User: The target is a bacterial 8-oxo-dGTP diphosphatase: MITVVAAIIRQDNTILLTRRKQGQWLAGYWEFPGSKLEDVETLQACLEREIHEELRLTVQAGDVVSTNIHTYDHATIRLVALETTIKEGSPVLTVHDDMAWVPVSRLLNYQLAPADIPVAQMLADR

The starting nanobody, numbered sequentially along its chain: EVQLVESGGGLVQPGGSLRLSCAASGFTFSTSVMAWFRQAPGKEREFVAESIDVDFTNYGASVVGRFTMSRDDSKNTVYLQMNSLRAEDTAVYYCAAGRIIGRLSIFDYWGQGTLVTVSS

Structure prediction before any mutation:
Amino acid sequence: MITVVAAIIRQDNTILLTRRKQGQWLAGYWEFPGSKLEDVETLQACLEREIHEELRLTVQAGDVVSTNIHTYDHATIRLVALETTIKEGSPVLTVHDDMAWVPVSRLLNYQLAPADIPVAQMLADR
Amino acid sequence: EVQLVESGGGLVQPGGSLRLSCAASGFTFSTSVMAWFRQAPGKEREFVAESIDVDFTNYGASVVGRFTMSRDDSKNTVYLQMNSLRAEDTAVYYCAAGRIIGRLSIFDYWGQGTLVTVSS
Repeated sequence: MITVVAAIIRQDNTILLTRRKQGQWLAGYWEFPGSKLEDVETLQACLEREIHEELRLTVQAGDVVSTNIHTYDHATIRLVALETTIKEGSPVLTVHDDMAWVPVSRLLNYQLAPADIPVAQMLADR
Repeated sequence: EVQLVESGGGLVQPGGSLRLSCAASGFTFSTSVMAWFRQAPGKEREFVAESIDVDFTNYGASVVGRFTMSRDDSKNTVYLQMNSLRAEDTAVYYCAAGRIIGRLSIFDYWGQGTLVTVSS
């Protein structure tokens, strides 16, 4: 089982989603931007570092808003979603092939990675 | 110098099985994402499987349930067990090595490939 830290990045009434590029598992699916947690990092440090690297954003990671375990055929992910505030910058794609600022009520209209669906549902129900 | 050397390709009958190997050197294998891709004549390269670690493996939709990828970090080697082979599985199979960036796998190194032909 691996832990993935995901950023719930808000701008007004929208949340940032990014699309997985070709040449990998679940290509073309949308997800909350995030990172595989490394053994030596806190959840917040991991997320802040990775969001800067892949989106050129300076962010502050806040509280955990969701934790869920999702089992794929031969893989298990623990997805930990953190409230995340932009401190500086606007998102720039470096590794994803698309991004969108999505109203919370429309998150489930996107083809989300299966592990991300419970997070999107929780956000849409609030 | 990074090297990825595939082996085990060959001619096999439909419904048969074949096991590919990929020997790796020149990088830290245990922390790398290893993958198999394939390319049939006239088609784009297709994702087959990836191993993030020994307990975390993902498969392409066209092969899930038939192919099994494994890795041996002590031997710097990955394997692809291909069962219930079909003509559509005929391709050059490539080993790839890379890393996780965020939630994505990015493959920096590629082998030369090994040919698998599924034919009567």

Advisor: All structures and binding outcomes here are predicted by a model, and none is measured in an assay.

User: In the first trial, is the nanobody a worse binder after L104N/D108Y?

Advisor: No, it is predicted to bind better. In CDR3, Leu104 lies against the target's Arg20, Gln24, Val95 and His96, whereas Asn104 hydrogen-bonds to Gln24, Glu31 and His96. An amide plausibly suits this polar pocket, though Tyr108, which like Asp108 makes no lasting contact, may also contribute. This variant becomes the reference, the best design so far, on which the next trial builds.

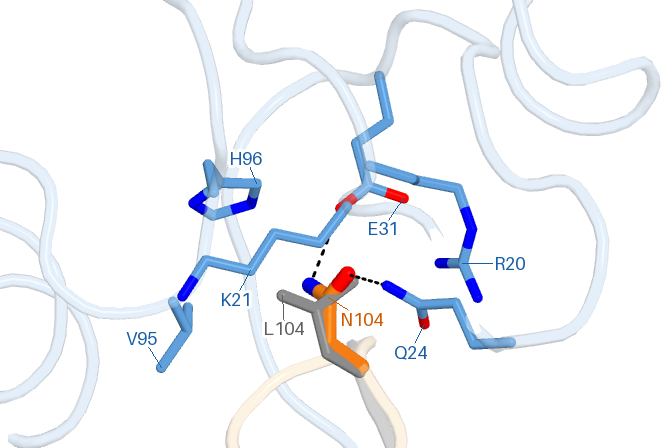
L104N beside target Gln24, Glu31 and His96, with the old side chain gray, the new one orange and target residues blue. Each close-up shows one of several predicted models, with close polar atoms joined by dashes; the text goes by what most predictions agree on, which may be fewer bonds.

User: Does the I101R variant bind more tightly than the reference?

Advisor: Yes, more tightly in the prediction. Ile101 in CDR3 rests on the target's Val95, while Arg101 only grazes Val95, Glu50 and Glu54. The binder's Arg103 also picks up target Ser35. A positive charge may suit the nearby glutamates, but no salt bridge forms with them, and the contacts do not clearly explain the gain. Arg101 joins the reference.

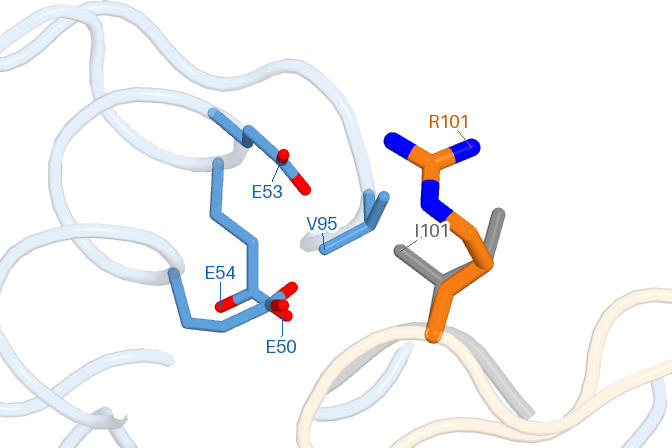
I101R with target Glu50, Glu54 and Val95.

User: Is F56M/R103Y deleterious to binding?

Advisor: Yes, severely so in the model, which finds no reliable pose. In the reference, Phe56 in CDR2 sits on the target's Ile2, Ala75, Thr76 and Ile77, and Arg103 in CDR3 forms salt bridges with target Glu31 and Asp116. Tyrosine cannot supply that charge, a likely cost, although this trial does not separate the substitutions.

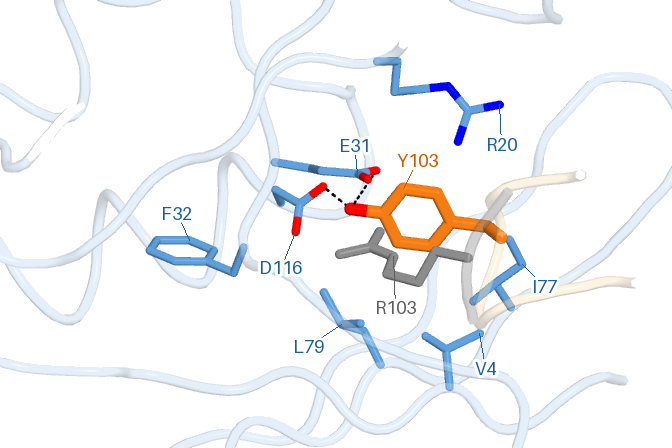
R103Y with target Arg20, Glu31, Phe32 and Asp116.

User: Is the D55S/N58F/S105L variant a stronger binder?

Advisor: No, it is predicted to be much weaker, with no trustworthy pose. In the reference, CDR2's Asp55 brushes the target's His74, Asn58 leans on target Trp25, and CDR3's Ser105 has a backbone hydrogen bond to target Gln24. Bulkier groups at 58 and 105 might crowd that loop, but the cause is unresolved.

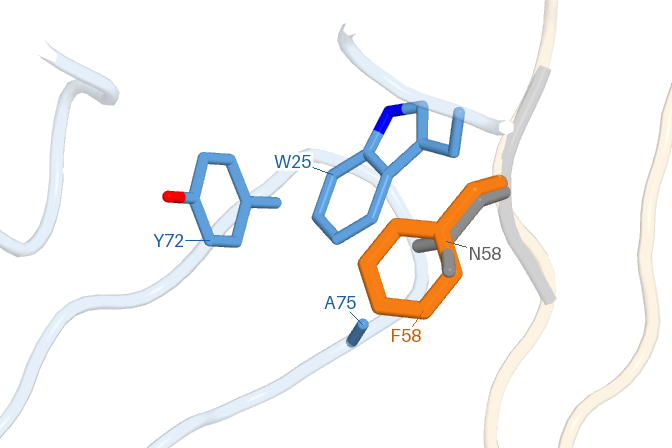
N58F, overlaid on the reference pose, with target Trp25, Tyr72 and Ala75.

User: Is the nanobody a worse binder after G102Q/R103A/N104R?

Advisor: Yes, far worse by prediction, and the model cannot place it with confidence. The reference's Gly102 hydrogen-bonds through its backbone to the target's Lys36, Glu50 and Glu54, a close approach that may leave no room for glutamine. Alanine also removes the charge of Arg103, and a long arginine replaces the amide of Asn104. Any of these could be responsible.

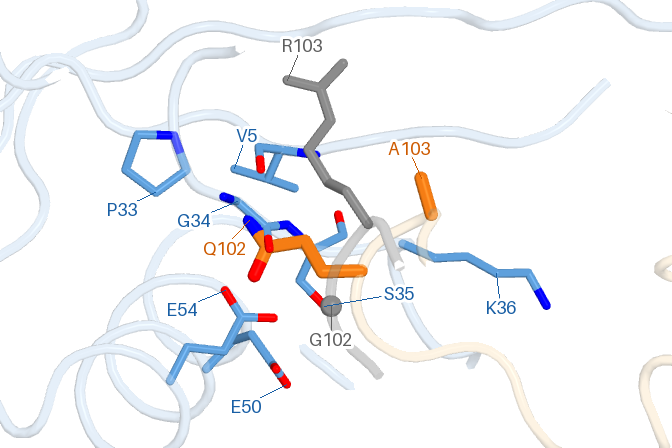
G102Q and R103A, overlaid on the reference pose, with target Gly34, Lys36, Glu50 and Glu54.

User: Does the T57M/G102E/R103K variant bind more tightly?

Advisor: No, the model has it binding much less tightly, without a dependable pose. Lysine keeps the charge at 103 but lacks arginine's broad guanidinium group, which reaches the target's Glu31, Asp116 and Phe32 backbone. Glu102 would bring negative charge near target Glu50 and Glu54. Thr57, whose backbone pairs with target His74, changes too, so lysine alone cannot be blamed.

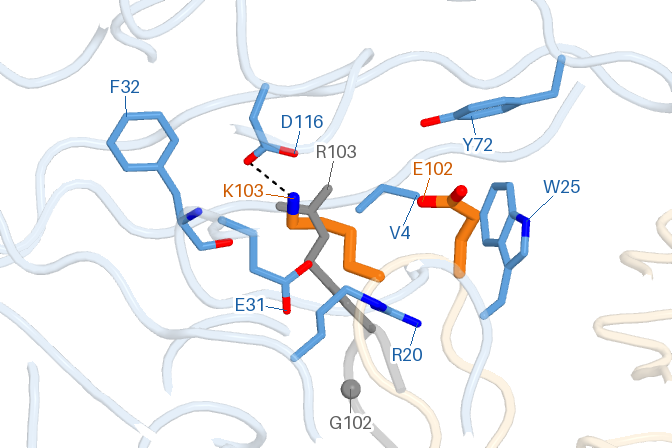
R103K and G102E with target Glu31, Phe32 and Asp116.

User: Is I52V/T57S/I100L deleterious?

Advisor: No, it is predicted to be advantageous. In CDR3, Leu100 settles against the target's Lys36, which Ile100 only skims. In CDR2, Ser57 keeps the backbone bond to target His74, and position 52 makes no persistent contact either way. Arg103 loses its contact with target Ser35. Better packing along the lysine's hydrocarbon stem may help, but the credit is shared, and all three substitutions enter the reference.

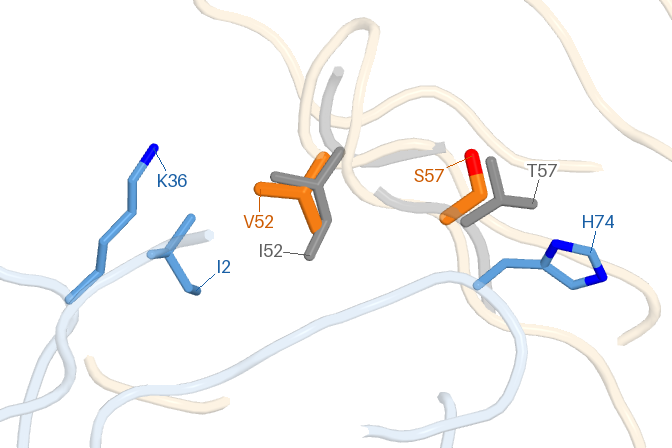
T57S and I52V with target Ile2, Lys36 and His74.

User: Is the D53N/N58H/N104S variant a stronger binder?

Advisor: No, its predicted binding is much weaker. In CDR2, position 53 still has no regular contact, and His58 meets the target's Trp25 as Asn58 does. Ser104, however, gives up the hydrogen bonds to target Gln24, Glu31 and His96, and Gly102 loses its backbone bond to target Lys36. Serine is probably too short to span the pocket, though it is not tested alone.

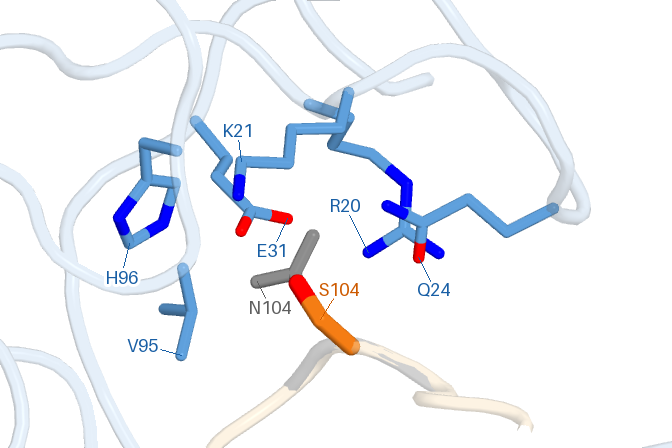
N104S with target Gln24, Glu31 and His96.

User: Is the nanobody a worse binder after D53S/S57T/R101I?

Advisor: No, it is expected to bind about the same, so the reference stands. Ile101 rests on the target's Val95, as Arg101 does in the current reference. Thr57 only brushes target His74 and Ala75, losing the backbone bond, and Ser53 makes no lasting contact. The earlier advantage of Arg101 may therefore depend on context, or be offset here by the other substitutions.

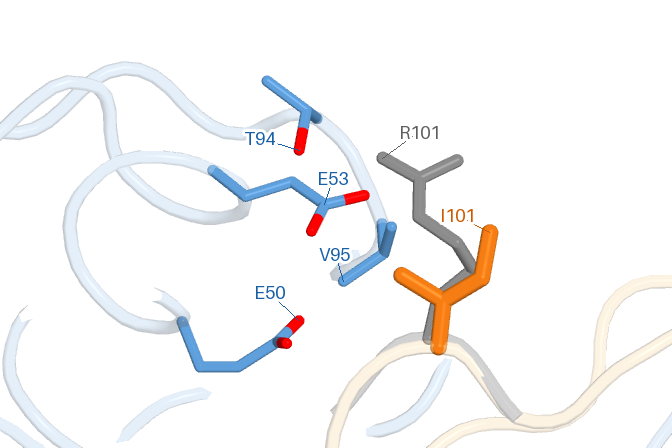
R101I with target Glu50, Glu53 and Val95.

User: Does the R103L variant bind more tightly?

Advisor: No, far less tightly in the prediction. Leucine still lies against the target's Val4, Glu31 and Gly34, but loses the salt bridges to Glu31 and Asp116 and the hydrogen bond to the Phe32 backbone. The binder's Ser57 and Gly102 also lose their backbone bonds to target His74 and Lys36. New contacts, including a salt bridge from binder Asp53 to Lys36, do not compensate. This single substitution suggests that the acidic pocket needs arginine's charged head as well as its packing.

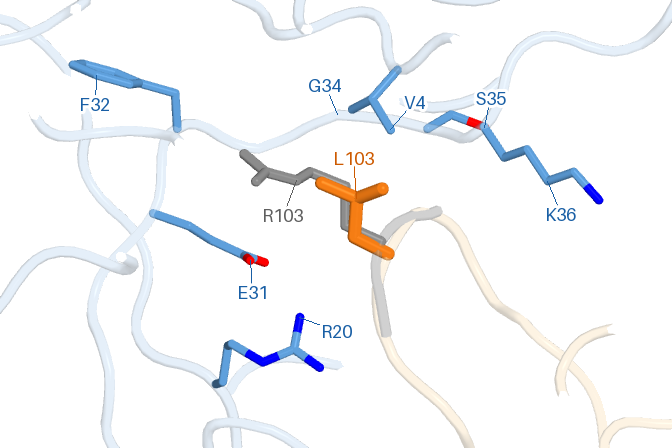
R103L with target Val4, Glu31, Phe32 and Gly34.

User: Is R103N/N104H deleterious?

Advisor: Yes, it is predicted to be highly deleterious. His104 preserves the hydrogen bonds to the target's Gln24, Glu31 and His96. The short, neutral Asn103 hydrogen-bonds to Glu31 but forms no salt bridge, and the binder's Ser57, Leu100 and Gly102 lose their holds on target His74 and Lys36. The missing arginine is the likelier cause.

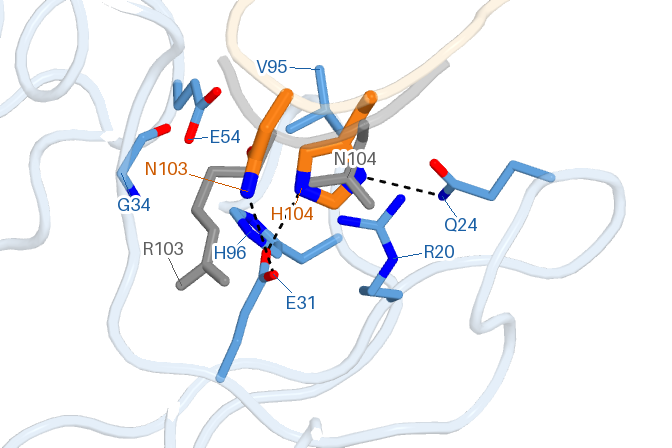
R103N and N104H with target Arg20, Gln24, Glu31 and His96.

User: Is the N104I variant a stronger binder?

Advisor: No, it is modelled as weaker. Isoleucine nestles among the target's Arg20, Lys21, Gln24, Val95 and His96, but cannot make the hydrogen bonds of Asn104. Gly102 again loses its backbone bond to target Lys36. As with the original leucine, hydrophobic filling seems a poor exchange for polar partners here.

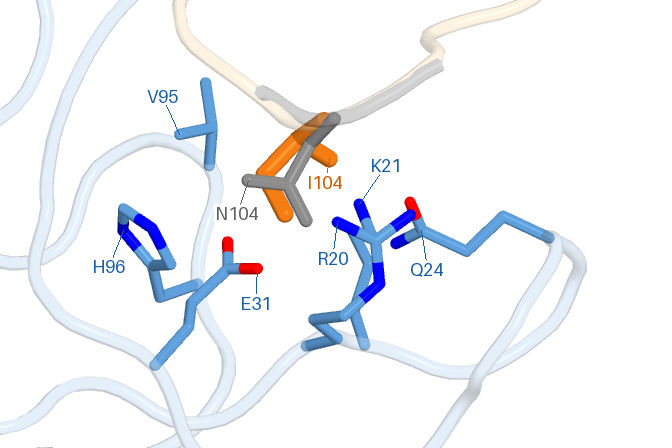
N104I with target Arg20, Gln24, Val95 and His96.

User: Is the nanobody a worse binder after F56M/S57D?

Advisor: No, predicted binding is about the same, and the reference is unchanged. Met56 keeps the target's Ile2 and Ala75 and trades Ile77 for Trp25. Asp57 drops the backbone bond to target His74, while binder Asp53 gains a salt bridge to target Lys36. This patch apparently accepts a flexible hydrophobic side chain, which points to R103Y as the main problem in F56M/R103Y.

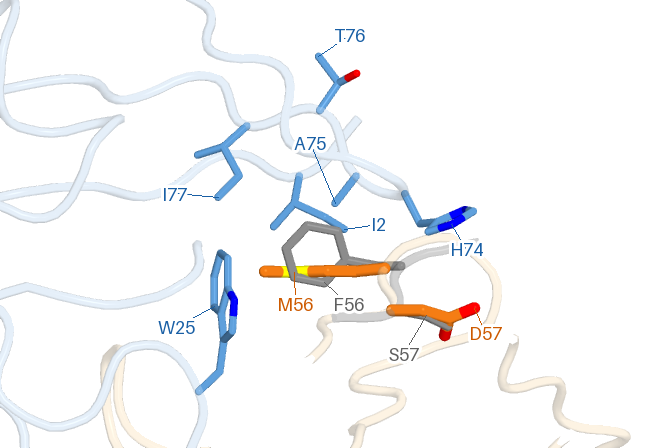
F56M and S57D with target Ile2, Trp25, His74 and Ala75.

User: Does the N58I/S105R variant bind more tightly?

Advisor: No, much less tightly according to the model, and no convincing pose emerges. Asn58 and Ser105 of the reference meet the target's Trp25 and Gln24, respectively. Arg105 might crowd that loop or be repelled by target Arg20, but the branched Ile58 could also be at fault.

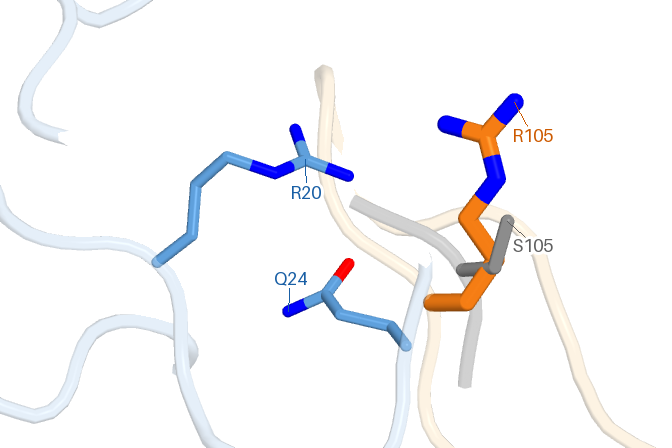
S105R with target Arg20 and Gln24.

User: Is F56I/S57T/L100D deleterious?

Advisor: Yes, strongly so by prediction, with the pose left uncertain. Asp100 replaces the leucine lying along the target's Lys36, and the opposite charges evidently do not rescue the variant. Ile56 may fit target Ile2, Ala75 and Ile77 less well than phenylalanine. Thr57 is tolerated in earlier designs, so suspicion falls on the other two.

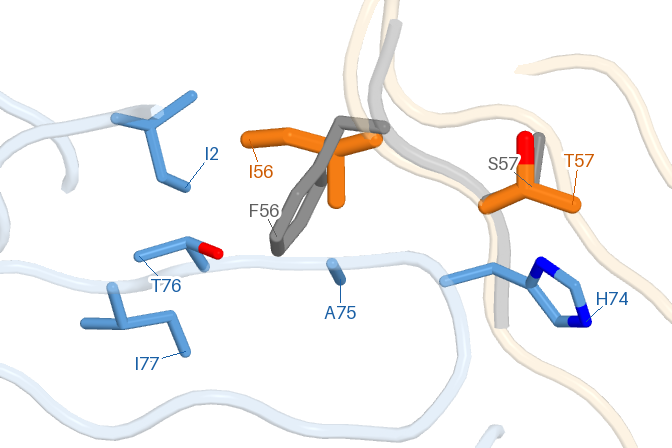
F56I and S57T, overlaid on the reference pose, with target Ile2, His74, Ala75 and Ile77.

User: Is the S57T/L100F/N104S variant a stronger binder?

Advisor: No, it is computed to be weaker. Thr57 keeps the backbone bond to the target's His74, Phe100 reaches target Ile2 as well as Lys36, and Phe56 adds target Trp25. But Ser104 loses the pocket's hydrogen bonds, and the binder's Phe37 and Ser105 let go of target Gly23 and Gln24. The extra packing apparently cannot make up for those losses.

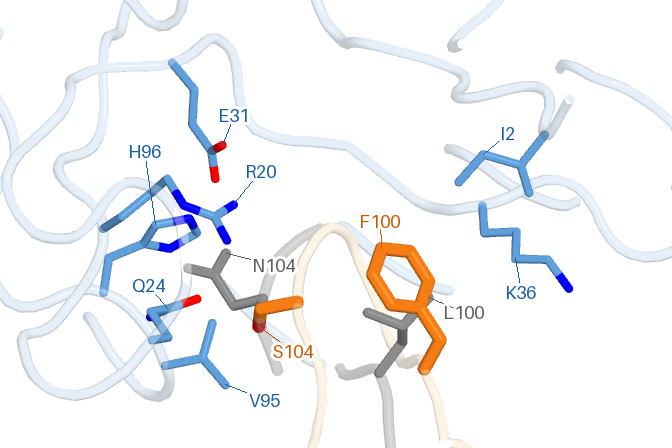
N104S and L100F with target Ile2, Gln24, Lys36 and His96.

User: Is the nanobody a worse binder after E50N/G102L/S105G?

Advisor: Yes, it is predicted to be far worse and has no credible pose. The binder's Glu50, in CDR2, only grazes the target's Trp25 in the reference. Leu102 adds bulk where glycine closely approaches target Lys36, Glu50 and Glu54, and Gly105 may loosen the backbone that bonds to target Gln24. Crowding at 102 is plausible but unproven.

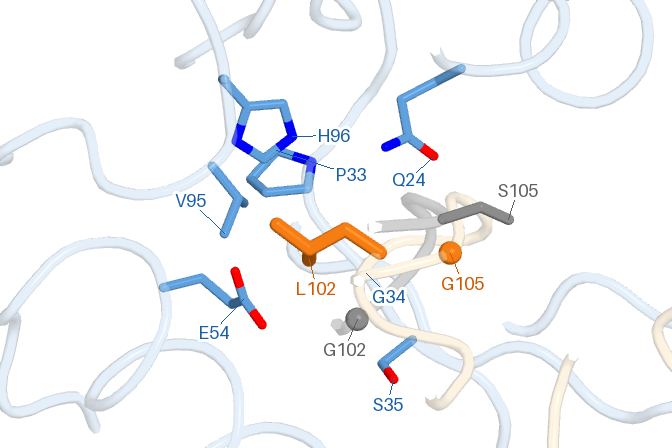
G102L and S105G with target Gly34, Ser35, Glu54 and Gln24.

User: Which design is best overall?

Advisor: The one carrying I52V/T57S/I100L/I101R/N104N's predecessor replaced, that is, I52V/T57S/I100L/I101R/L104N/D108Y. It is predicted to bind far better than the start, with a confidently modelled interface.

Its sequence: EVQLVESGGGLVQPGGSLRLSCAASGFTFSTSVMAWFRQAPGKEREFVAESVDVDFSNYGASVVGRFTMSRDDSKNTVYLQMNSLRAEDTAVYYCAAGRLRGRNSIFYYWGQGTLVTVSS

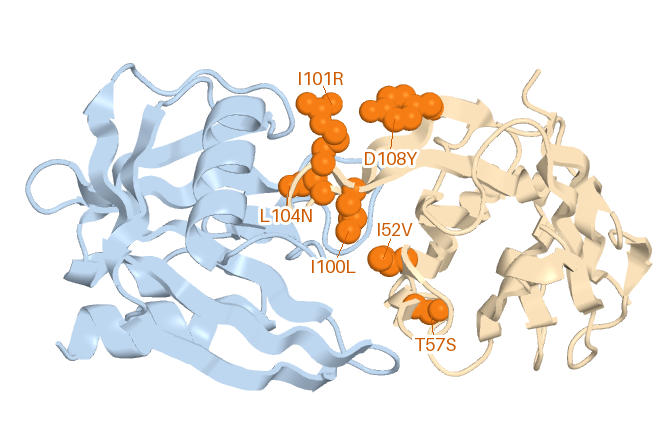
The final complex, with the target pale blue, the binder pale orange and side chains that differ from the start as orange spheres.

User: What does this target want from a binder?

Advisor: The predictions favor a CDR3 anchored by Arg103, which pairs with the target's Glu31 and Asp116. Beside it they favor Asn104, hydrogen-bonding to target Gln24, Glu31 and His96, and Gly102, whose backbone meets target Lys36, Glu50 and Glu54. Leu100 on target Lys36 and Arg101 on target Val95 flank this core, though the evidence for each is less firm.

Around it, the predictions favor phenylalanine or methionine at 56 for the target's Ile2 and Ala75, while 57 tolerates serine, threonine or aspartate. Framework Phe37 and Phe47, with Asn58 and Ser105, hold the target loop from Gly23 to Trp25.

They argue against replacing Arg103 and against isoleucine, leucine or serine at 104. Every variant that alters Gly102, Asn58 or Ser105 also fares much worse, although always alongside other substitutions, so those positions call for caution.